Tuning a nanobody against a DinB family protein

This site on a DinB family protein from Actinomycetes mixes aromatic and aliphatic side chains with histidines, charged groups and polar loops. A binder has to cover the greasy parts while compensating any polar group that it takes away from water. All structures and binding effects described here were computed, not measured.

Target sequence: MLARDDVAVRPAPAVWSPLEYACHVRDVFVVFADRATLMLTEDGPRFADWDQDAAAIAGRYWEQDPHRVAEELAEQGSHLSAVFAAVPPQSWARTGLRSNGSSFTVDSLGRYLLHDVVHHVADVSG

Starting nanobody: EVQLVESGGGLVQPGGSLRLSCAASGFTVSGYNMAWFRQAPGKEREFVAESFVGGLTNYGASVVGRFTMSRDDSKNTVYLQMNSLRAEDTAVYYCAADDPLSVSDPPKYWGQGTLVTVSS

Modelled complex:
Amino acid sequence: MLARDDVAVRPAPAVWSPLEYACHVRDVFVVFADRATLMLTEDGPRFADWDQDAAAIAGRYWEQDPHRVAEELAEQGSHLSAVFAAVPPQSWARTGLRSNGSSFTVDSLGRYLLHDVVHHVADVSG
Amino acid sequence: EVQLVESGGGLVQPGGSLRLSCAASGFTVSGYNMAWFRQAPGKEREFVAESFVGGLTNYGASVVGRFTMSRDDSKNTVYLQMNSLRAEDTAVYYCAADDPLSVSDPPKYWGQGTLVTVSS
Repeated sequence: MLARDDVAVRPAPAVWSPLEYACHVRDVFVVFADRATLMLTEDGPRFADWDQDAAAIAGRYWEQDPHRVAEELAEQGSHLSAVFAAVPPQSWARTGLRSNGSSFTVDSLGRYLLHDVVHHVADVSG
Repeated sequence: EVQLVESGGGLVQPGGSLRLSCAASGFTVSGYNMAWFRQAPGKEREFVAESFVGGLTNYGASVVGRFTMSRDDSKNTVYLQMNSLRAEDTAVYYCAADDPLSVSDPPKYWGQGTLVTVSS
């Protein structure tokens, strides 16, 4: 995906380019690593809102270097994995509250990431 | 174009039951995170239920044990079964959707809503 000449080209005005999508996944990994860490260190934390469209604009995703983004994506994915690998057995039930009123446990956040994010991530690394 | 159309709202007595439907088009519900929200007059929108692609379900504290969310992939439809209804459940109920890689709060796609009135 990131090795193509057209990686920064949107297929349609409302559809992210491969580059923008890769930046998004990288930043999702950061957000969820931070949320997992909060659940492990605080009792029932309330997560800050994260507006992915605003983040894409503020980060100028369309201008980022595809090679650098691929490296960062791998780095942030590894960090997120390490956070979950270090979860003590007694901590999987710890909770966190989303701003919309729904909640995760460490266990359910990990299941969401495994099934919904990791398995559905496009081949952005090539 | 993504569209969500809620139906099944109406007037029901306290203690009664009602099933809401949300028919989806422009995507398959099996590939999307689906949710229900509600908004009572003069109040902020409240999370009711969500169903993740991987099979996780979550419920708001005010409805847990009384409401059940389900999917019917053959009809590209999600449901909200509402039991033991109370006056405070009176609201416009909205179906919402996000793809699994979206972590936006609130969800990206919304229906127009269906009114549920719980009144004796």

Numbering runs sequentially along each chain and follows no antibody scheme. Each variant was built on the current lead, initially the starting nanobody, and compared with it.

The first variant was V103P+P106D+K108D, all in CDR3. Binder V103 sat against target V28, F32 and W50, with a backbone hydrogen bond to target Q52, while P106 and K108 had no lasting contacts. Predicted affinity was essentially unchanged, and the swaps were dropped. P103 kept the packing, added target V31 and bonded to target R35 instead of Q52. D106 lay near target D49, so gains and charge repulsion may have cancelled.

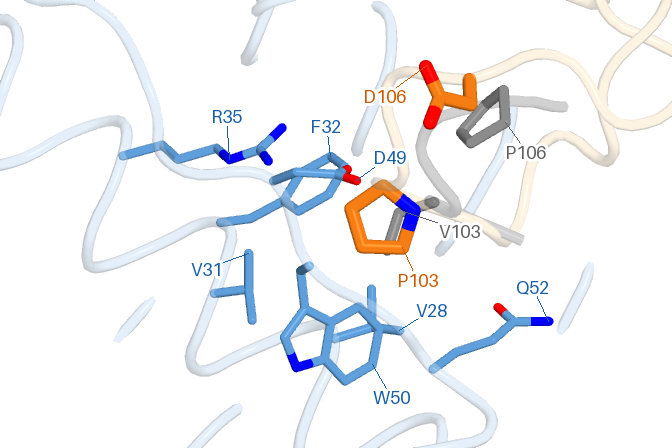
V103P and P106D near target V28, F32, R35, D49 and W50, with old side chains gray, new ones orange and target residues blue. These views use one predicted model apiece and draw its polar contacts as dashes; the discussion ignores those that don't recur across predictions.

L101Q changed a CDR3 leucine that touched Y21, V117 and H120 on the target and bonded through its backbone to target H24. The swap was predicted to impair binding. The complex could not be modelled reliably, but a polar amide is plausibly a poor substitute against this largely nonpolar patch.

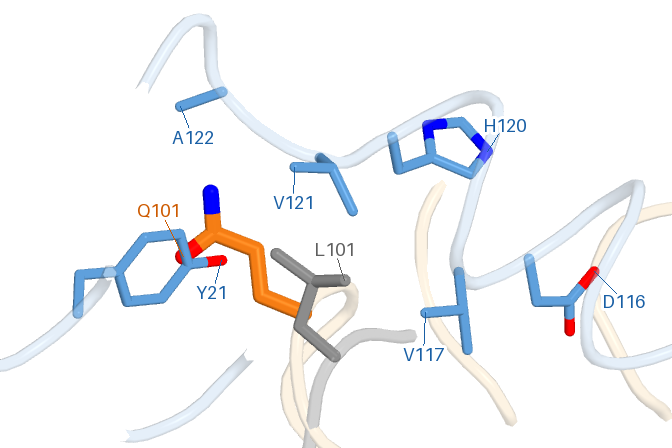
L101Q, laid onto the earlier design's pose, beside target Y21, V117 and H120.

In G54S+D99H+S102Q, the CDR2 glycine had a backbone hydrogen bond to target D116, while in CDR3 D99 grazed target Y21 and S102 bonded to target Q52. Predicted affinity was lower. No dependable binding geometry emerged, so the contacts cannot say which swap was responsible.

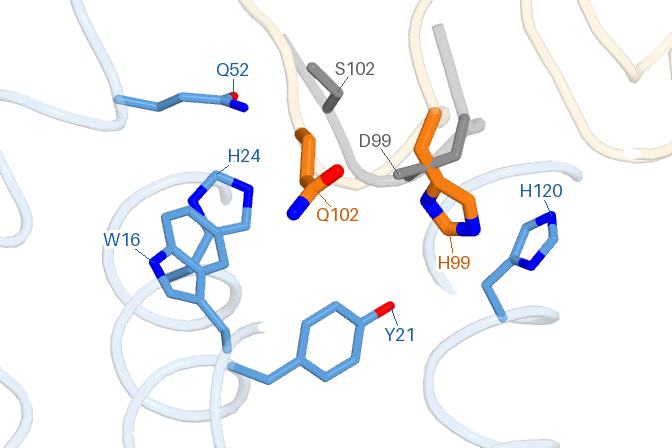
S102Q and D99H with target W16, Y21, H24, Q52 and H120.

E50W+L101P replaced that same leucine along with CDR2 E50, which formed a salt bridge with target R98 and a hydrogen bond with target S102. Predicted affinity decreased sharply, and the nanobody's placement became uncertain. Losing the charge pair could have contributed, as could proline's restriction of the loop backbone.

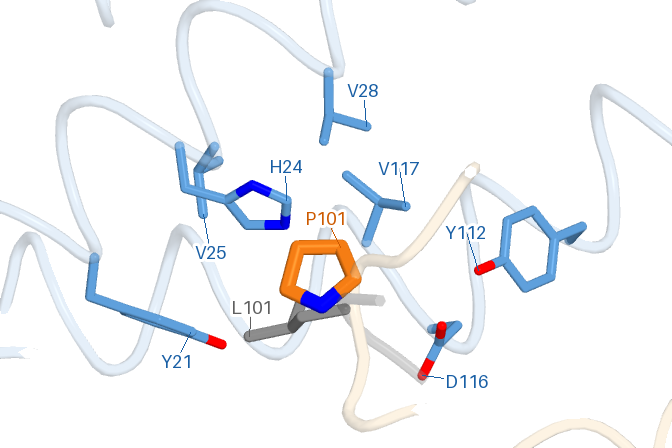
L101P among target Y21, H24, V28 and V117.

E50G+L101I again exchanged the partners of target R98 and Y21. This variant was predicted to bind much more weakly, and it gave no trustworthy structure. Glycine cannot form the salt bridge and isoleucine branches closer to the backbone than leucine, but their effects were not separated.

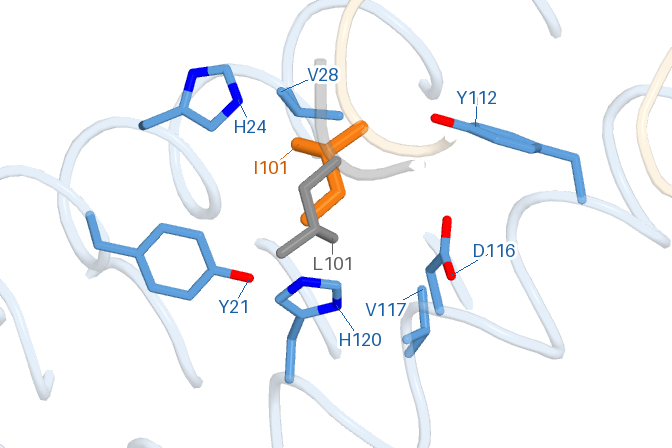
L101I with target Y21, H24, V117 and H120.

G54Y+V103I+P106Y enlarged the glycine at target D116, the valine in the target's V28/F32/W50 pocket and the unengaged proline. Predicted affinity increased, and this became the current lead. Y54 kept the backbone bond and lay against target H115 and D116, I103 also reached target V31 and Y112, and Y106 rested on target loop residue N100. Neighbouring binder D105 gained a backbone bond to target D49. Any of the added surfaces might have helped.

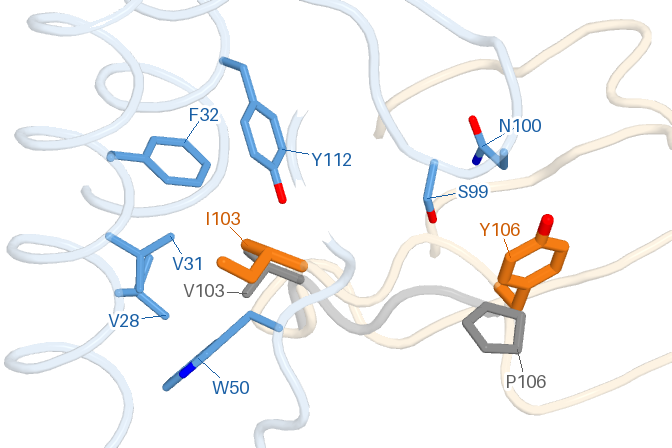
V103I and P106Y with target V28, V31, F32, W50, N100 and Y112.

Y54G+I103V reverted the tyrosine touching target H115 and the isoleucine reaching target V31 and Y112. The pair was predicted to improve binding and was carried forward. Those extra contacts vanished, while the backbone bonds to target D116 and Q52 stayed. The current lead now differed from the start only by P106Y, which isolated that swap as beneficial, probably because the ring covered the target loop around N100.

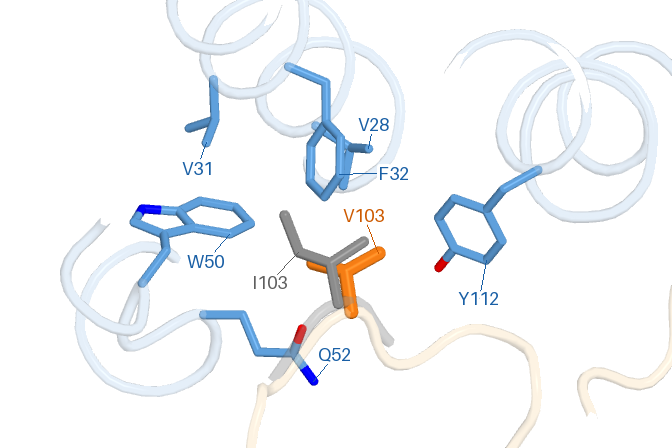
I103V with target V28, V31, F32, W50, Q52 and Y112.

S102D put a carboxylate in place of the binder hydroxyl that bonded to target Q52. Predicted affinity was far lower. D102 still touched Q52 but made no hydrogen bond to it, and it sat near target D53. The bond from binder G54 to target D116 also disappeared. Aspartate cannot donate a hydrogen bond as serine does, and repulsion may have added to the cost.

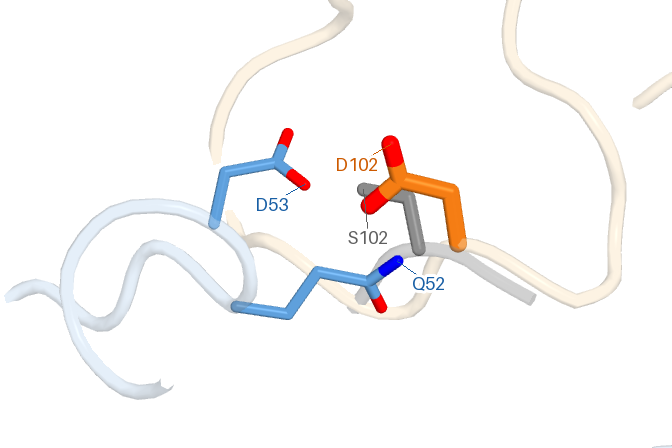
S102D beside target Q52 and D53.

G54Y+L101Q+S102D altered the residues contacting target D116, Y21 and Q52, respectively. It was predicted to bind more weakly. Y54 met target Y112 and H115 but lost the backbone bond, Q101 only brushed the target, and D102 again lay near target D53. The contacts do not explain why the penalty was smaller than for S102D alone.

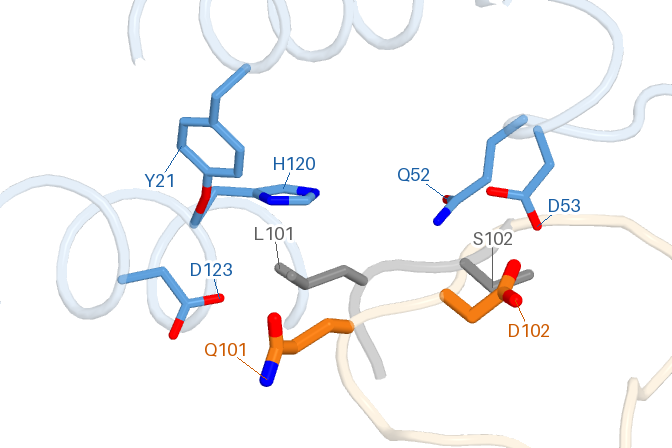
L101Q and S102D with target Y21, Q52, D53, H120 and D123.

V103I, on its own, added a carbon to the valine nestled against target V28, F32 and W50. Predicted affinity decreased. Isoleucine again reached target V31 and Y112, but binder Y106 lost a hydrogen bond to the backbone of target S99. The bulkier residue may have shifted the loop, a reminder that touching more of a pocket need not mean fitting it better.

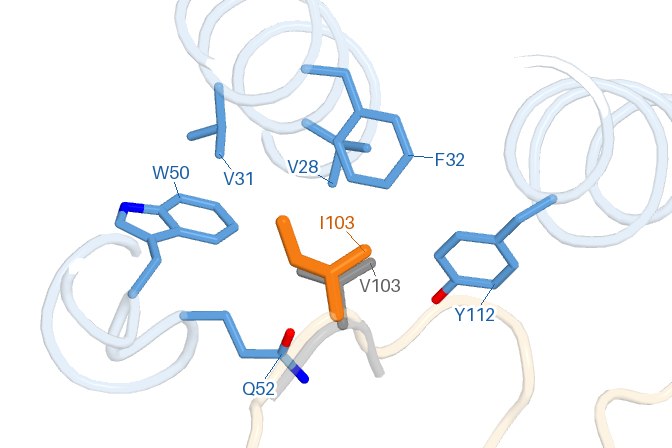
V103I surrounded by target V28, V31, F32, W50 and Y112.

G31H+S102D+V103I combined a swap at a CDR1 glycine lacking stable contacts with changes to the serine at target Q52 and the pocket valine. Together they were predicted to impair binding severely. H31 found no steady partner, and neither D102 nor I103 hydrogen-bonded to target Q52. That missing bond at binder position 102 was common to every aspartate variant, making it a more consistent explanation than repulsion.

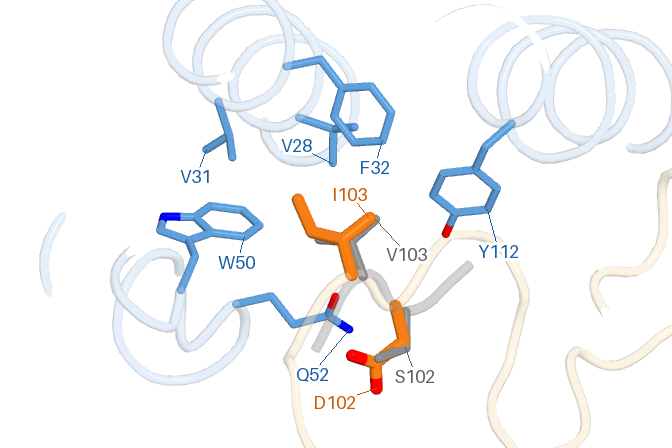
V103I and S102D with target V28, F32, W50, Q52 and Y112.

G54S+L101I+D105S changed the glycine at target D116, the leucine at target Y21 and H120, and CDR3 D105. That aspartate paired with target R98 and hydrogen-bonded to target D49, S99 and N100. Predicted affinity was much lower. S105 kept several loop bonds but lacked the contacts with target R98, I101 lost the backbone bond to target H24, and S54 retained its bond to target D116. Either loss could have mattered.

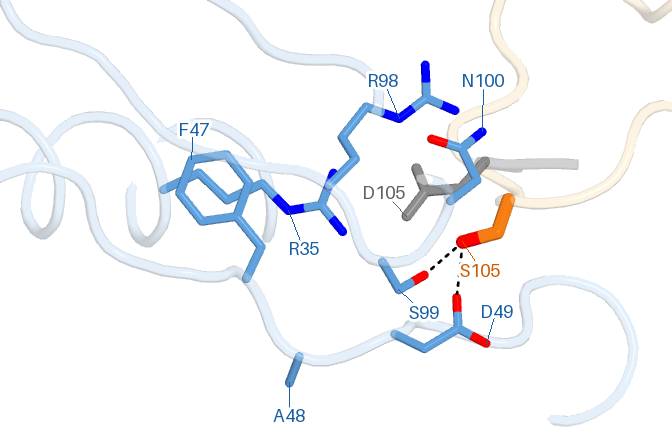
D105S with target R35, D49, R98, S99 and N100.

F52L+L56D+D105Y changed the same aspartate and two CDR2 residues: F52, which lay against target F104 and Y112, and L56, which touched target F104 and S108. A large decrease in predicted affinity followed, with no reliable model of the complex. Shrinking one hydrophobic side chain, charging another and crowding a polar network are all plausible causes.

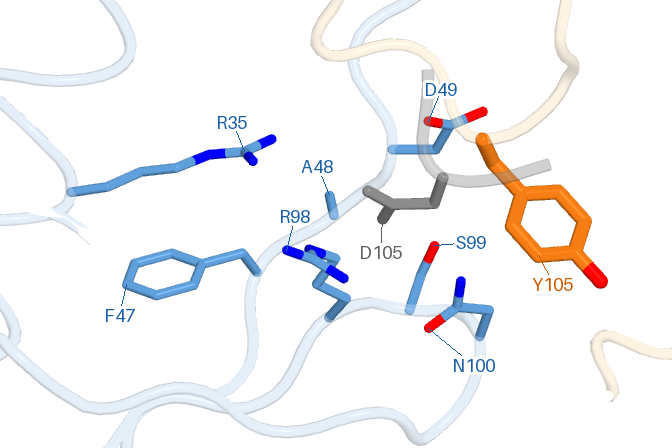
D105Y near target R35, D49, R98, S99 and N100.

G54Y+N58R+S102G involved the partners of target D116 and Q52, plus CDR2 N58, which hydrogen-bonded to the backbone of target S103. The variant was predicted to bind far more weakly. Its position on the target was unresolved, so removal of the serine hydroxyl is only one suspect.

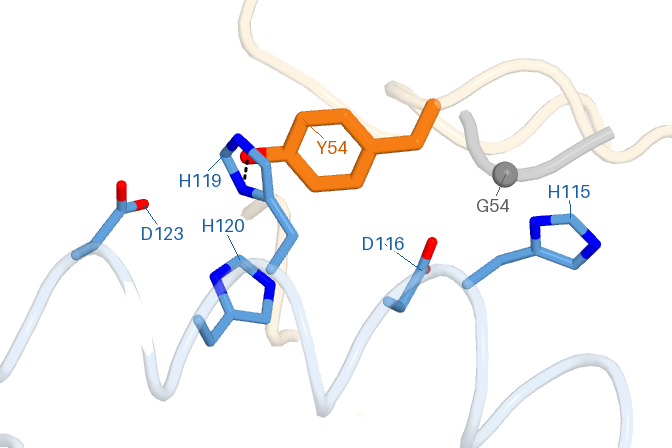
G54Y with target H115, D116, H119, H120 and D123.

N58L exchanged the amide bonded to target S103 for a similarly sized hydrocarbon. It was predicted to bind more tightly and became the current lead. L58 settled against target F104, joining binder F52 and L56 around that ring. The fuller hydrophobic cluster apparently outweighed losing both the amide's hydrogen bond and the salt bridge between binder D105 and target R98.

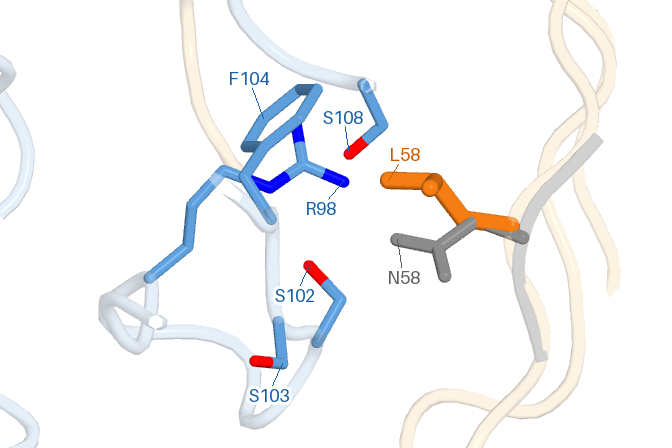
N58L with target R98, S102, S103, F104 and S108.

The best design overall was N58L+P106Y, with a confidently modelled interface and much higher predicted affinity than the starting nanobody.

Final sequence: EVQLVESGGGLVQPGGSLRLSCAASGFTVSGYNMAWFRQAPGKEREFVAESFVGGLTLYGASVVGRFTMSRDDSKNTVYLQMNSLRAEDTAVYYCAADDPLSVSDYPKYWGQGTLVTVSS

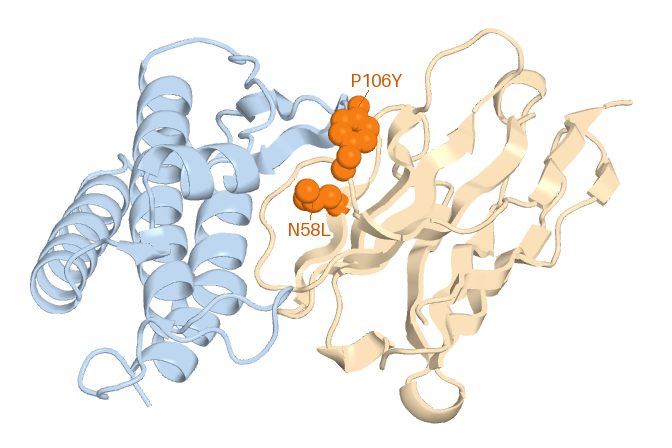
The whole final complex, with the target pale blue, the binder pale orange and the N58L and P106Y side chains as orange spheres.

For this target, the predictions favor well-fitted hydrophobic groups supported by specific hydrogen bonds. In CDR3, that means leucine at 101 against target Y21 and H120, serine at 102 bonding to target Q52, and valine at 103 in the target's V28/F32/W50 pocket. Binder D105 and an aromatic Y106 engage the target loop around N100. In CDR2, the predictions favor nonpolar side chains at 52, 56 and 58 around target F104, with E50 paired to target R98 and glycine sufficient at 54 for the backbone bond to target D116. Support for binder positions 50, 52, 54, 56 and 105 is less direct, because they changed only in combinations. The clearest things to avoid are a polar glutamine at 101, an aspartate at 102 and the extra bulk of isoleucine at 103.